# Reading a minibinder interface on a Pseudonocardia FMN-binding protein

The target is a pyridoxamine 5'-phosphate oxidase-related FMN-binding protein from Pseudonocardia.

Target sequence: MADATGIANGTGIALTEEITERINGALAGKKPVTVTYVGLDDRPHMSLRGSTHVHGPDQLAIWVRHASGGIVDAIARNPAVGLLYRDSDSRTTYVFSGRAAVVDDEAVRSAVFDASPEPERDHDPDRKGVAVVVDLDEVKGGTVGGTQVSMSR

The site is mostly β-strands and their connecting loops. It offers nonpolar side chains at P44, M46 and L48, with arginines nearby at R43, R49, R65, R86 and R91.

The binder is a 75-residue minibinder with this starting sequence: SNSFNMTLLEKLLLAAMRRQIEKEEANGKPETAKKLEEAYQKALKAKNSEEFYDYVDEFFEILLENAPDFEKDVQ

Modelled complex:
């Protein structure tokens, strides 16, 4: 029987159709995903990443147009990241945590770049950036009054 | 306390917001930093998750209107 609430009980992470639609449509909906990471100063930093999209059933990905500095240098030292999707119009919130890494593999680079929204691709037409893949450890959230999810690895 | 039971991610988000306020002050934008501080204090004192995210939304709206050098890859 399908789980009417959609709440996971810690058996693993499988991103739902709802979460996938929200994440993959975030830039177009003017609700870009917030990414938090541990900077080289050992403090939390945040940035908005319009290229954030679902890469696999338990993975998000980001095309980062600068191959060094910022989030790239930070995650090489400490891969811990948090992500926030927030849509104030529908009062929908999804929070994610996981481990981010640059993935050099050309097939992965091409998949992440090609899955990024066109405005983000247009800002790095020569693909000078890097693919960052986030292996998710926790996903929580939902719409106020609607189904809530809580998944963890 | 007025704080709800925040997740680790929400606590990290507050800390990142604090760092961003300090950055705006260092960049010579004290009026922006003051507006951000007001939203930050509301988020810090939020009584539940929805109130918290409403004030986080306010913080980002101020940031996007007033801080063009904020680290982002969006258009």

It meets the target with helix 1, helix 3 and a C-terminal tail. All structures and binding effects here are computed, not measured, and may be mistaken. Each candidate carries one or two substitutions and is compared with the incumbent, the best design so far, which is initially the starting sequence.

## The tail and the arginine-facing acids

The first candidate pairs F70L with Q75L, which probably impairs binding severely. Binder F70 lies against target M46, S47 and L48, while binder Q75 hydrogen-bonds to target H123. Neither leucine holds a steady contact, and binder E71 loses target Y37. The tail seems to loosen, though this pair cannot tell us which substitution is responsible.

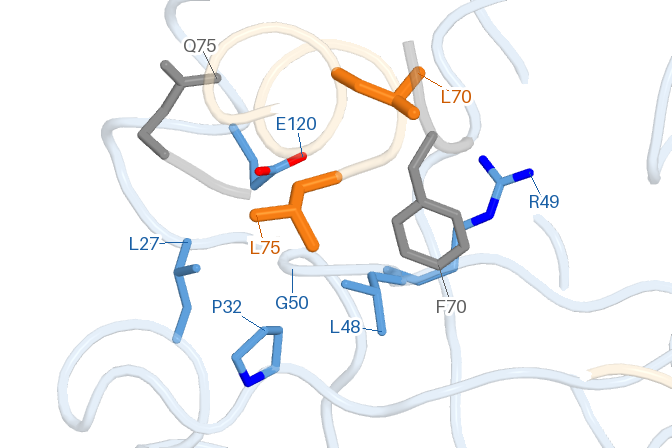
F70L and Q75L near target L48, R49 and E120, with the old binder overlaid on the new pose, old side chains in gray, new ones in orange and target residues in blue. Only one of the repeated predictions is pictured each time, with dashes for its possible hydrogen bonds; the text goes by what most predictions agree on, which may be fewer bonds.

Predicted binding after E22N is sharply reduced. Binder E22, in helix 1, forms a salt bridge with target R43. Asparagine is shorter and uncharged, and finds no lasting partner. Binder E71 also loses its bridge to target R49, so the cost may extend beyond one charge pair.

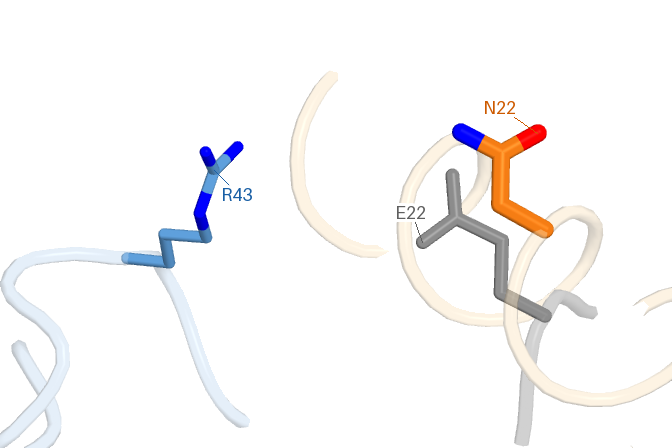
E22N beside target R43.

In the model, E71G with V74G appears to compromise binding. In the tail, E71 engages target Y37, S47 and R49, and V74 rests against target P32 and L48. The glycines only graze the surface, and binder D73 loses its backbone hydrogen bonds to target L48 and G50. Glycine removes side-chain contacts and adds flexibility, and either could contribute.

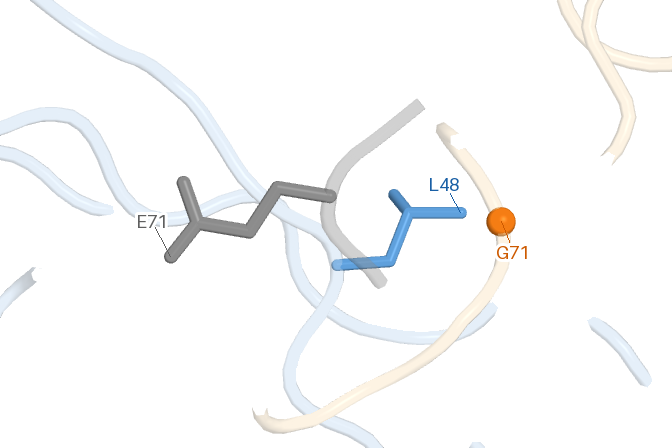
E71G near target L48, with the old binder overlaid on the new pose.

If F70W and E71K are introduced together, binding is expected to weaken greatly. The larger tryptophan touches target P32 and L48 but gives up M46 and S47. The lysine, opposite in charge to the glutamate it replaces, leaves target R49 for E120 and H123. Binder D73 loses its backbone bond to target L48, suggesting that these new contacts come with a displaced tail.

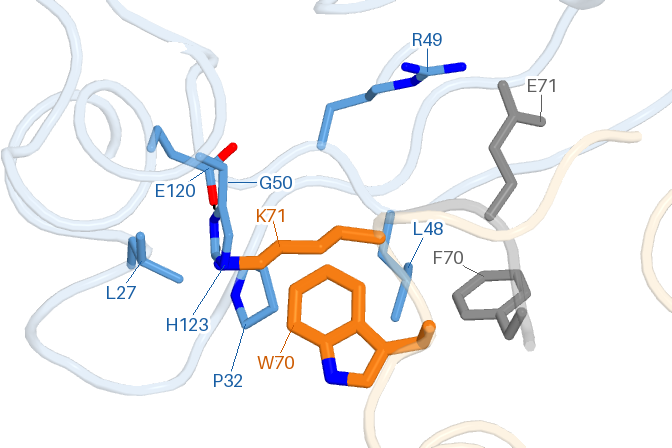
F70W and E71K among target P32, L48, E120 and H123, with the old binder overlaid on the new pose.

With E50D, predicted affinity stays about where it was. Binder E50, in helix 3, bridges to target R86 and R91, whereas the shorter aspartate keeps only the contact with target V144. Binder D54 still pairs with those arginines, which may explain the tolerance. The starting design remains the incumbent.

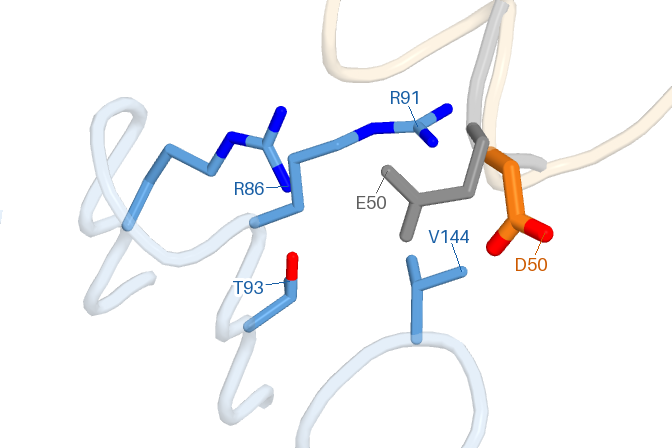
E50D near target R86, R91 and V144.

## Helix 1 and its neighbors on the target's strands

If you make L9F and A16M, computed binding goes down steeply. Both helix 1 residues keep their partners and gain more: F9 adds target L84 to G82 and V95, and M16 adds target T36 to P44, H45 and M46. However, binder A15 loses target P44, and binder M17 and Q20 lose target M46. The added bulk plausibly pushes the helix out of its seat.

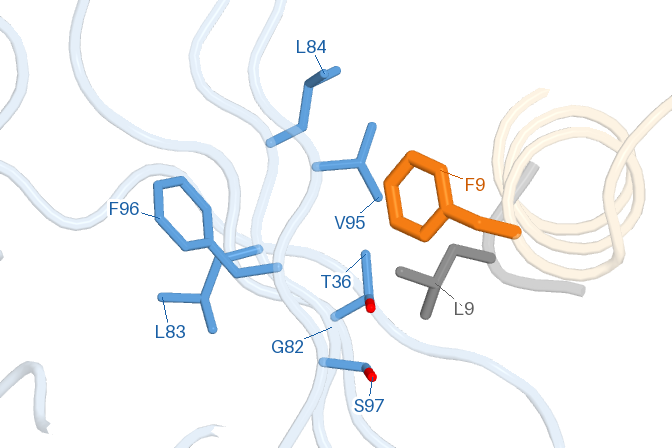
L9F near target G82, L84 and V95.

R19N probably makes little difference to binding. Binder R19 forms a salt bridge with target D41 and lies along R43 and H45. Asparagine gives up the bridge but hydrogen-bonds to target R43, H45 and the P44 backbone, while binder K23 also reaches target H45. One polar network seems able to stand in for another.

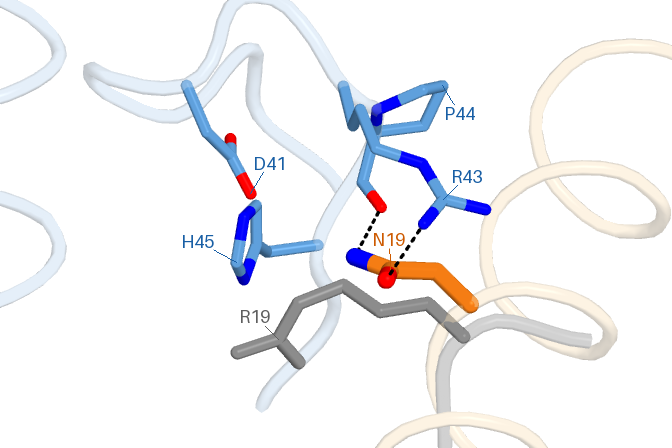
R19N among target D41, R43, P44 and H45.

After A16Q alone, predicted binding is greatly reduced. Binder A16 fits its methyl group against target P44, H45 and M46. With glutamine, the model cannot place the binder reliably, so there are no new contacts to interpret. A long polar side chain may simply have no room here.

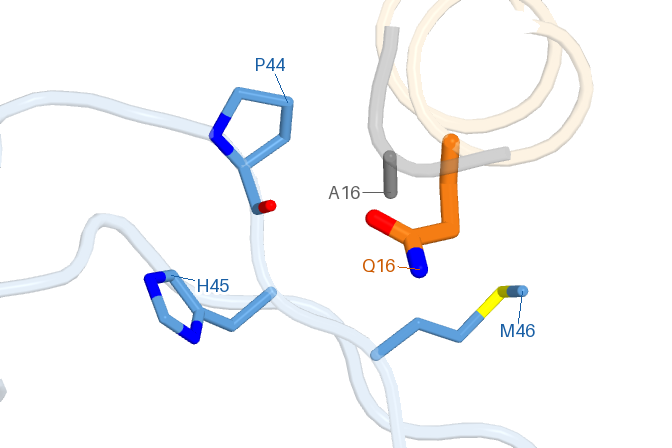
A16Q with target P44, H45 and M46.

According to the calculation, L13T appears to be neutral. Binder L13 touches target T36, and the smaller threonine has no persistent partner. Elsewhere, binder D54 and D57 gain hydrogen bonds to target S88, and D57 releases target R86. The leucine's contact looks dispensable, or else these shifts compensate for it.

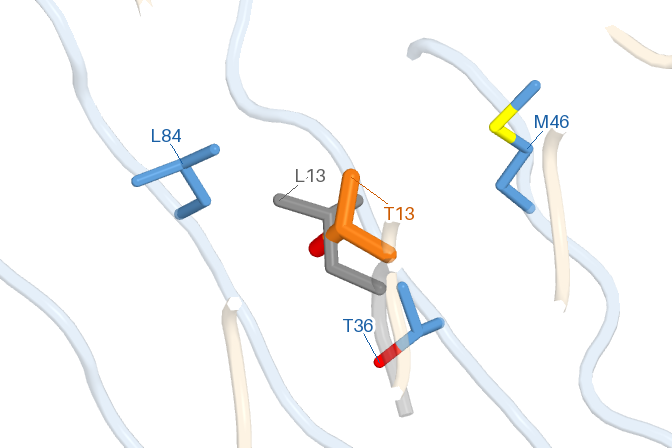
L13T near target T36, M46 and L84.

## Around target M46 and L48

If F70L is introduced by itself, binding is predicted to weaken drastically. The leucine retains target L48 but loses M46 and S47, and binder M17 and F60 lose target M46 and T34, respectively. This substitution could therefore account for the first candidate's drop without Q75L. Phenylalanine's flat ring seems to fit this surface in a way that leucine, and perhaps tryptophan, cannot.

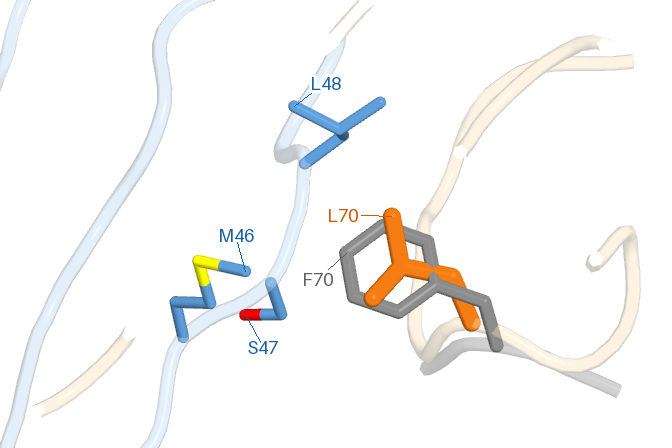
F70L against target M46, S47 and L48.

With V74R, modelled affinity falls. Valine touches target P32 and L48, while arginine keeps only L48, and binder F59 and F60 lose nonpolar contacts too. Together with the glycine candidate, this suggests that a compact hydrophobic side chain helps seat the tail.

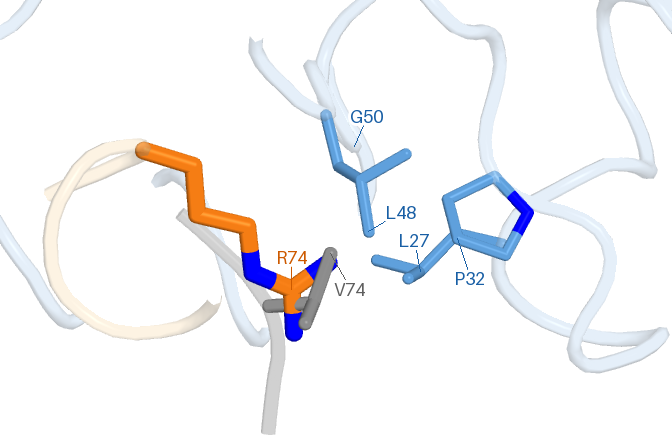
V74R near target P32 and L48, with the old binder overlaid on the new pose.

If you make A16S, predicted binding stays put. Serine preserves the alanine's contacts with target P44, H45 and M46. Set beside glutamine and methionine, it suggests that size matters more than polarity at this position.

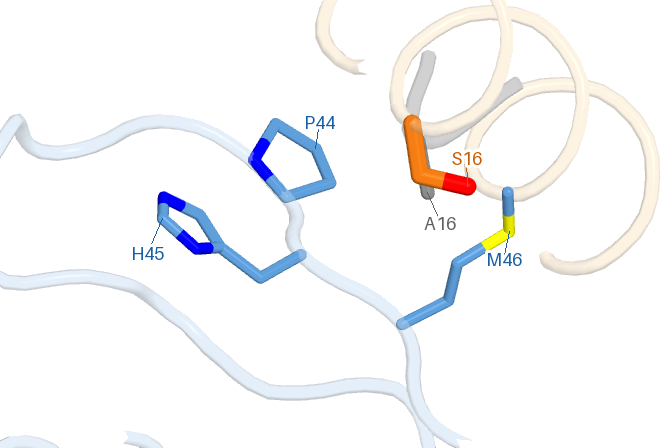
A16S against target P44, H45 and M46.

L9D with E71K probably leaves binding about the same. D9 keeps target V95 and bridges to target K140, although it also sits near the like-charged E138. K71 has no steady partner, and binder D73 loses its backbone bonds to target L48 and G50. The new bridge might offset those losses, but the contacts do not settle this. E71K is tolerable in at least this pairing, which shifts suspicion toward F70W in the earlier one.

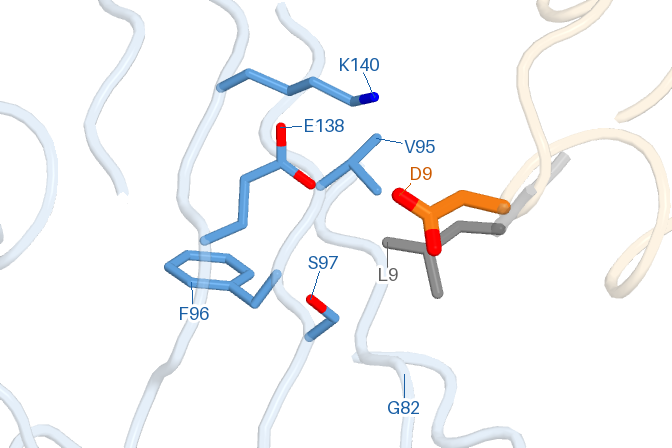
L9D near target V95, E138 and K140.

Predicted binding after E22Y with K72Q is heavily reduced. Y22 loses the bridge to target R43 and makes no stable replacement. In the tail, Q72 trades the lysine's contact with target L48 for a backbone hydrogen bond to target R65. The effects cannot be separated, but the result echoes E22N, including the loss of binder E71's contacts with target Y37 and R49.

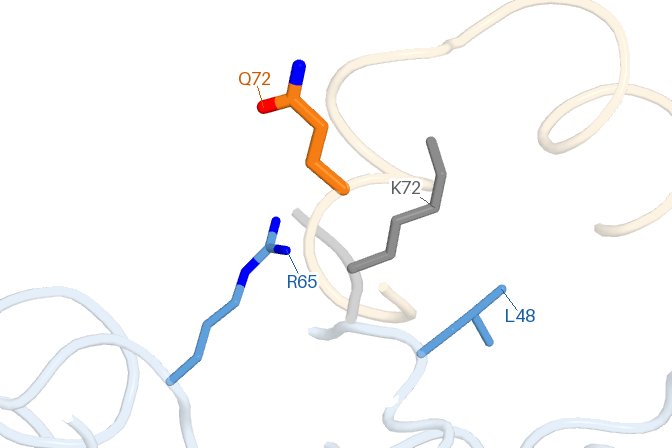
K72Q near target L48 and R65.

In the model, M17T appears to compromise binding badly. This helix 1 position touches target M46 both before and after, so that contact alone explains little. Binder F60 loses target L48, however, and binder E71 loses target Y37 and R49. Methionine's long, flexible side chain may support the surrounding packing better than short, branched threonine. The incumbent is still the starting design.

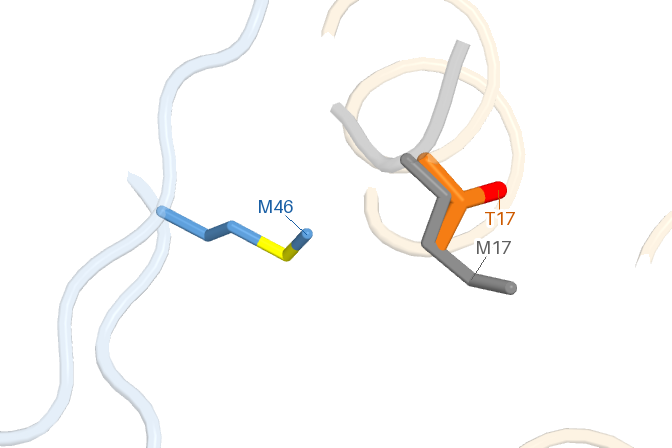
M17T beside target M46.

## Helix 3 and the polar rim

If D57E is introduced, binding is expected to improve. Binder D57 bridges to target R86, whereas glutamate, one methylene longer, hydrogen-bonds to target S88. Binder D54 also bonds to that serine, and binder Q75 exchanges its hydrogen bond to target H123 for a backbone bond to target R65. The extra reach may suit this loop, although similar S88 bonds accompanied L13T without a gain. This candidate becomes the incumbent, and D57E is carried forward.

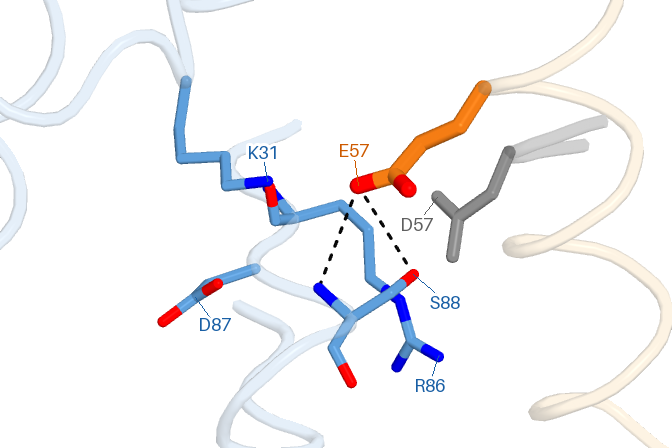
D57E near target K31, R86 and S88.

With R19N and Q75L added, predicted affinity stays roughly level. N19 again hydrogen-bonds to target R43 and the P44 backbone, with binder K23 reaching target H45. L75 bonds through its backbone to target E120 and H123, which requires no polar side chain. Neither substitution is retained.

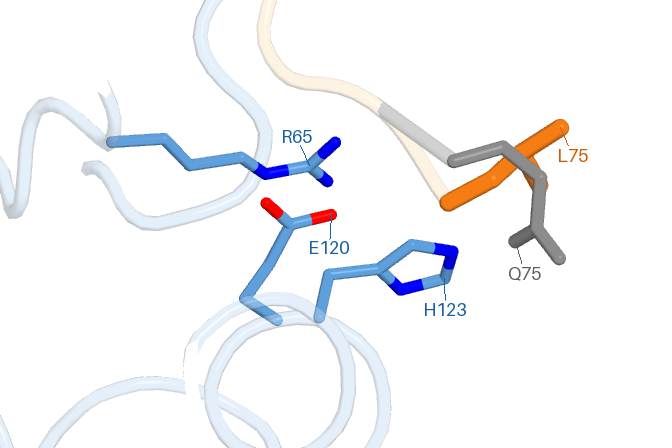
Q75L near target R65, E120 and H123.

If you make E50D and F60E, computed binding goes up. This time D50 keeps the bridges to target R86 and R91 and adds a backbone hydrogen bond to R86, while binder D54 bridges to target R91. E60 preserves the phenylalanine's contacts with target T34, M46 and L48 and adds a hydrogen bond to T34. Glutamate's methylenes can plausibly cover nonpolar surface while its tip accepts that bond. E50D alone was neutral on the starting background, but neither substitution is isolated on this one, so the credit belongs to the pair. Both join D57E in the new incumbent.

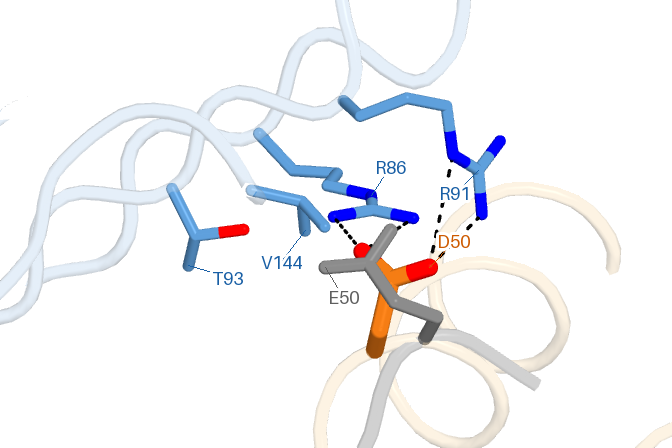
E50D near target R86, R91 and V144.

L63M with Q75L probably impairs binding. Binder position 63, in helix 3, has no sustained target contact as either residue. Q75 only brushes the target in this incumbent, while L75 makes a backbone hydrogen bond to target H123, and binder E71 loses target G70. These small shifts do not readily explain the decline, and the incumbent stands.

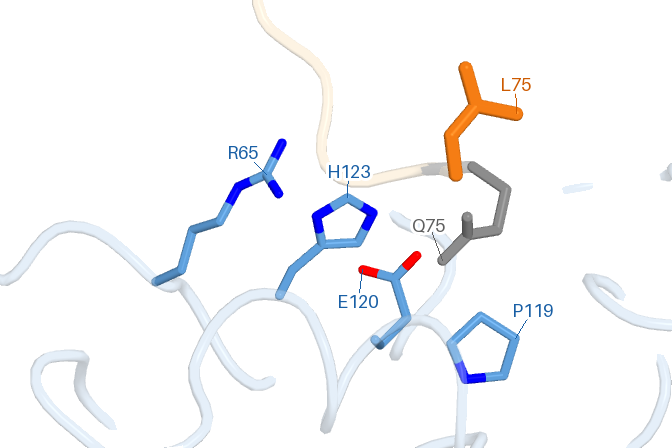
Q75L near target R65, P119, E120 and H123.

## The interface as a whole

The best design carries E50D, D57E and F60E, all in helix 3. It is predicted to bind far better than the starting design, with a confidently modelled interface in which binder E57 also forms a salt bridge with target K31.

Its sequence is: SNSFNMTLLEKLLLAAMRRQIEKEEANGKPETAKKLEEAYQKALKAKNSDEFYDYVEEFEEILLENAPDFEKDVQ

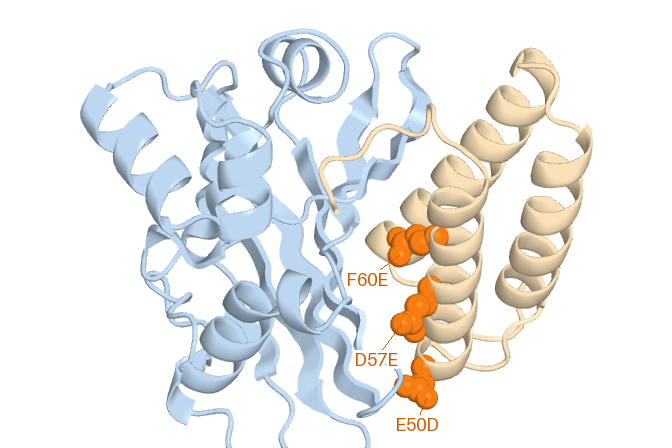
The whole final complex, with the target in pale blue, the binder in pale orange and side chains that differ from the start as orange spheres.

The predictions favor a close fit along target P44 to L48: a small alanine or serine at binder position 16, methionine at 17, phenylalanine at 70 and compact valine at 74. Around that core they favor acids, with binder E22 facing target R43, binder D50 and D54 facing target R86 and R91, and binder D73 pairing with target R49 and R65 while bonding to the target backbone. Glutamate suits binder position 57, near target K31 and S88, and, together with D50, position 60, beside target T34.

Binder positions 13 and 19 look more permissive, as do 9 and 71 when changed together. The predictions argue against bulk at 16, threonine at 17, loss of the acid at 22, replacement of the phenylalanine at 70, arginine at 74 and paired glycines in the tail. Extra contacts count for little when they come at the expense of the packing around target M46 and L48.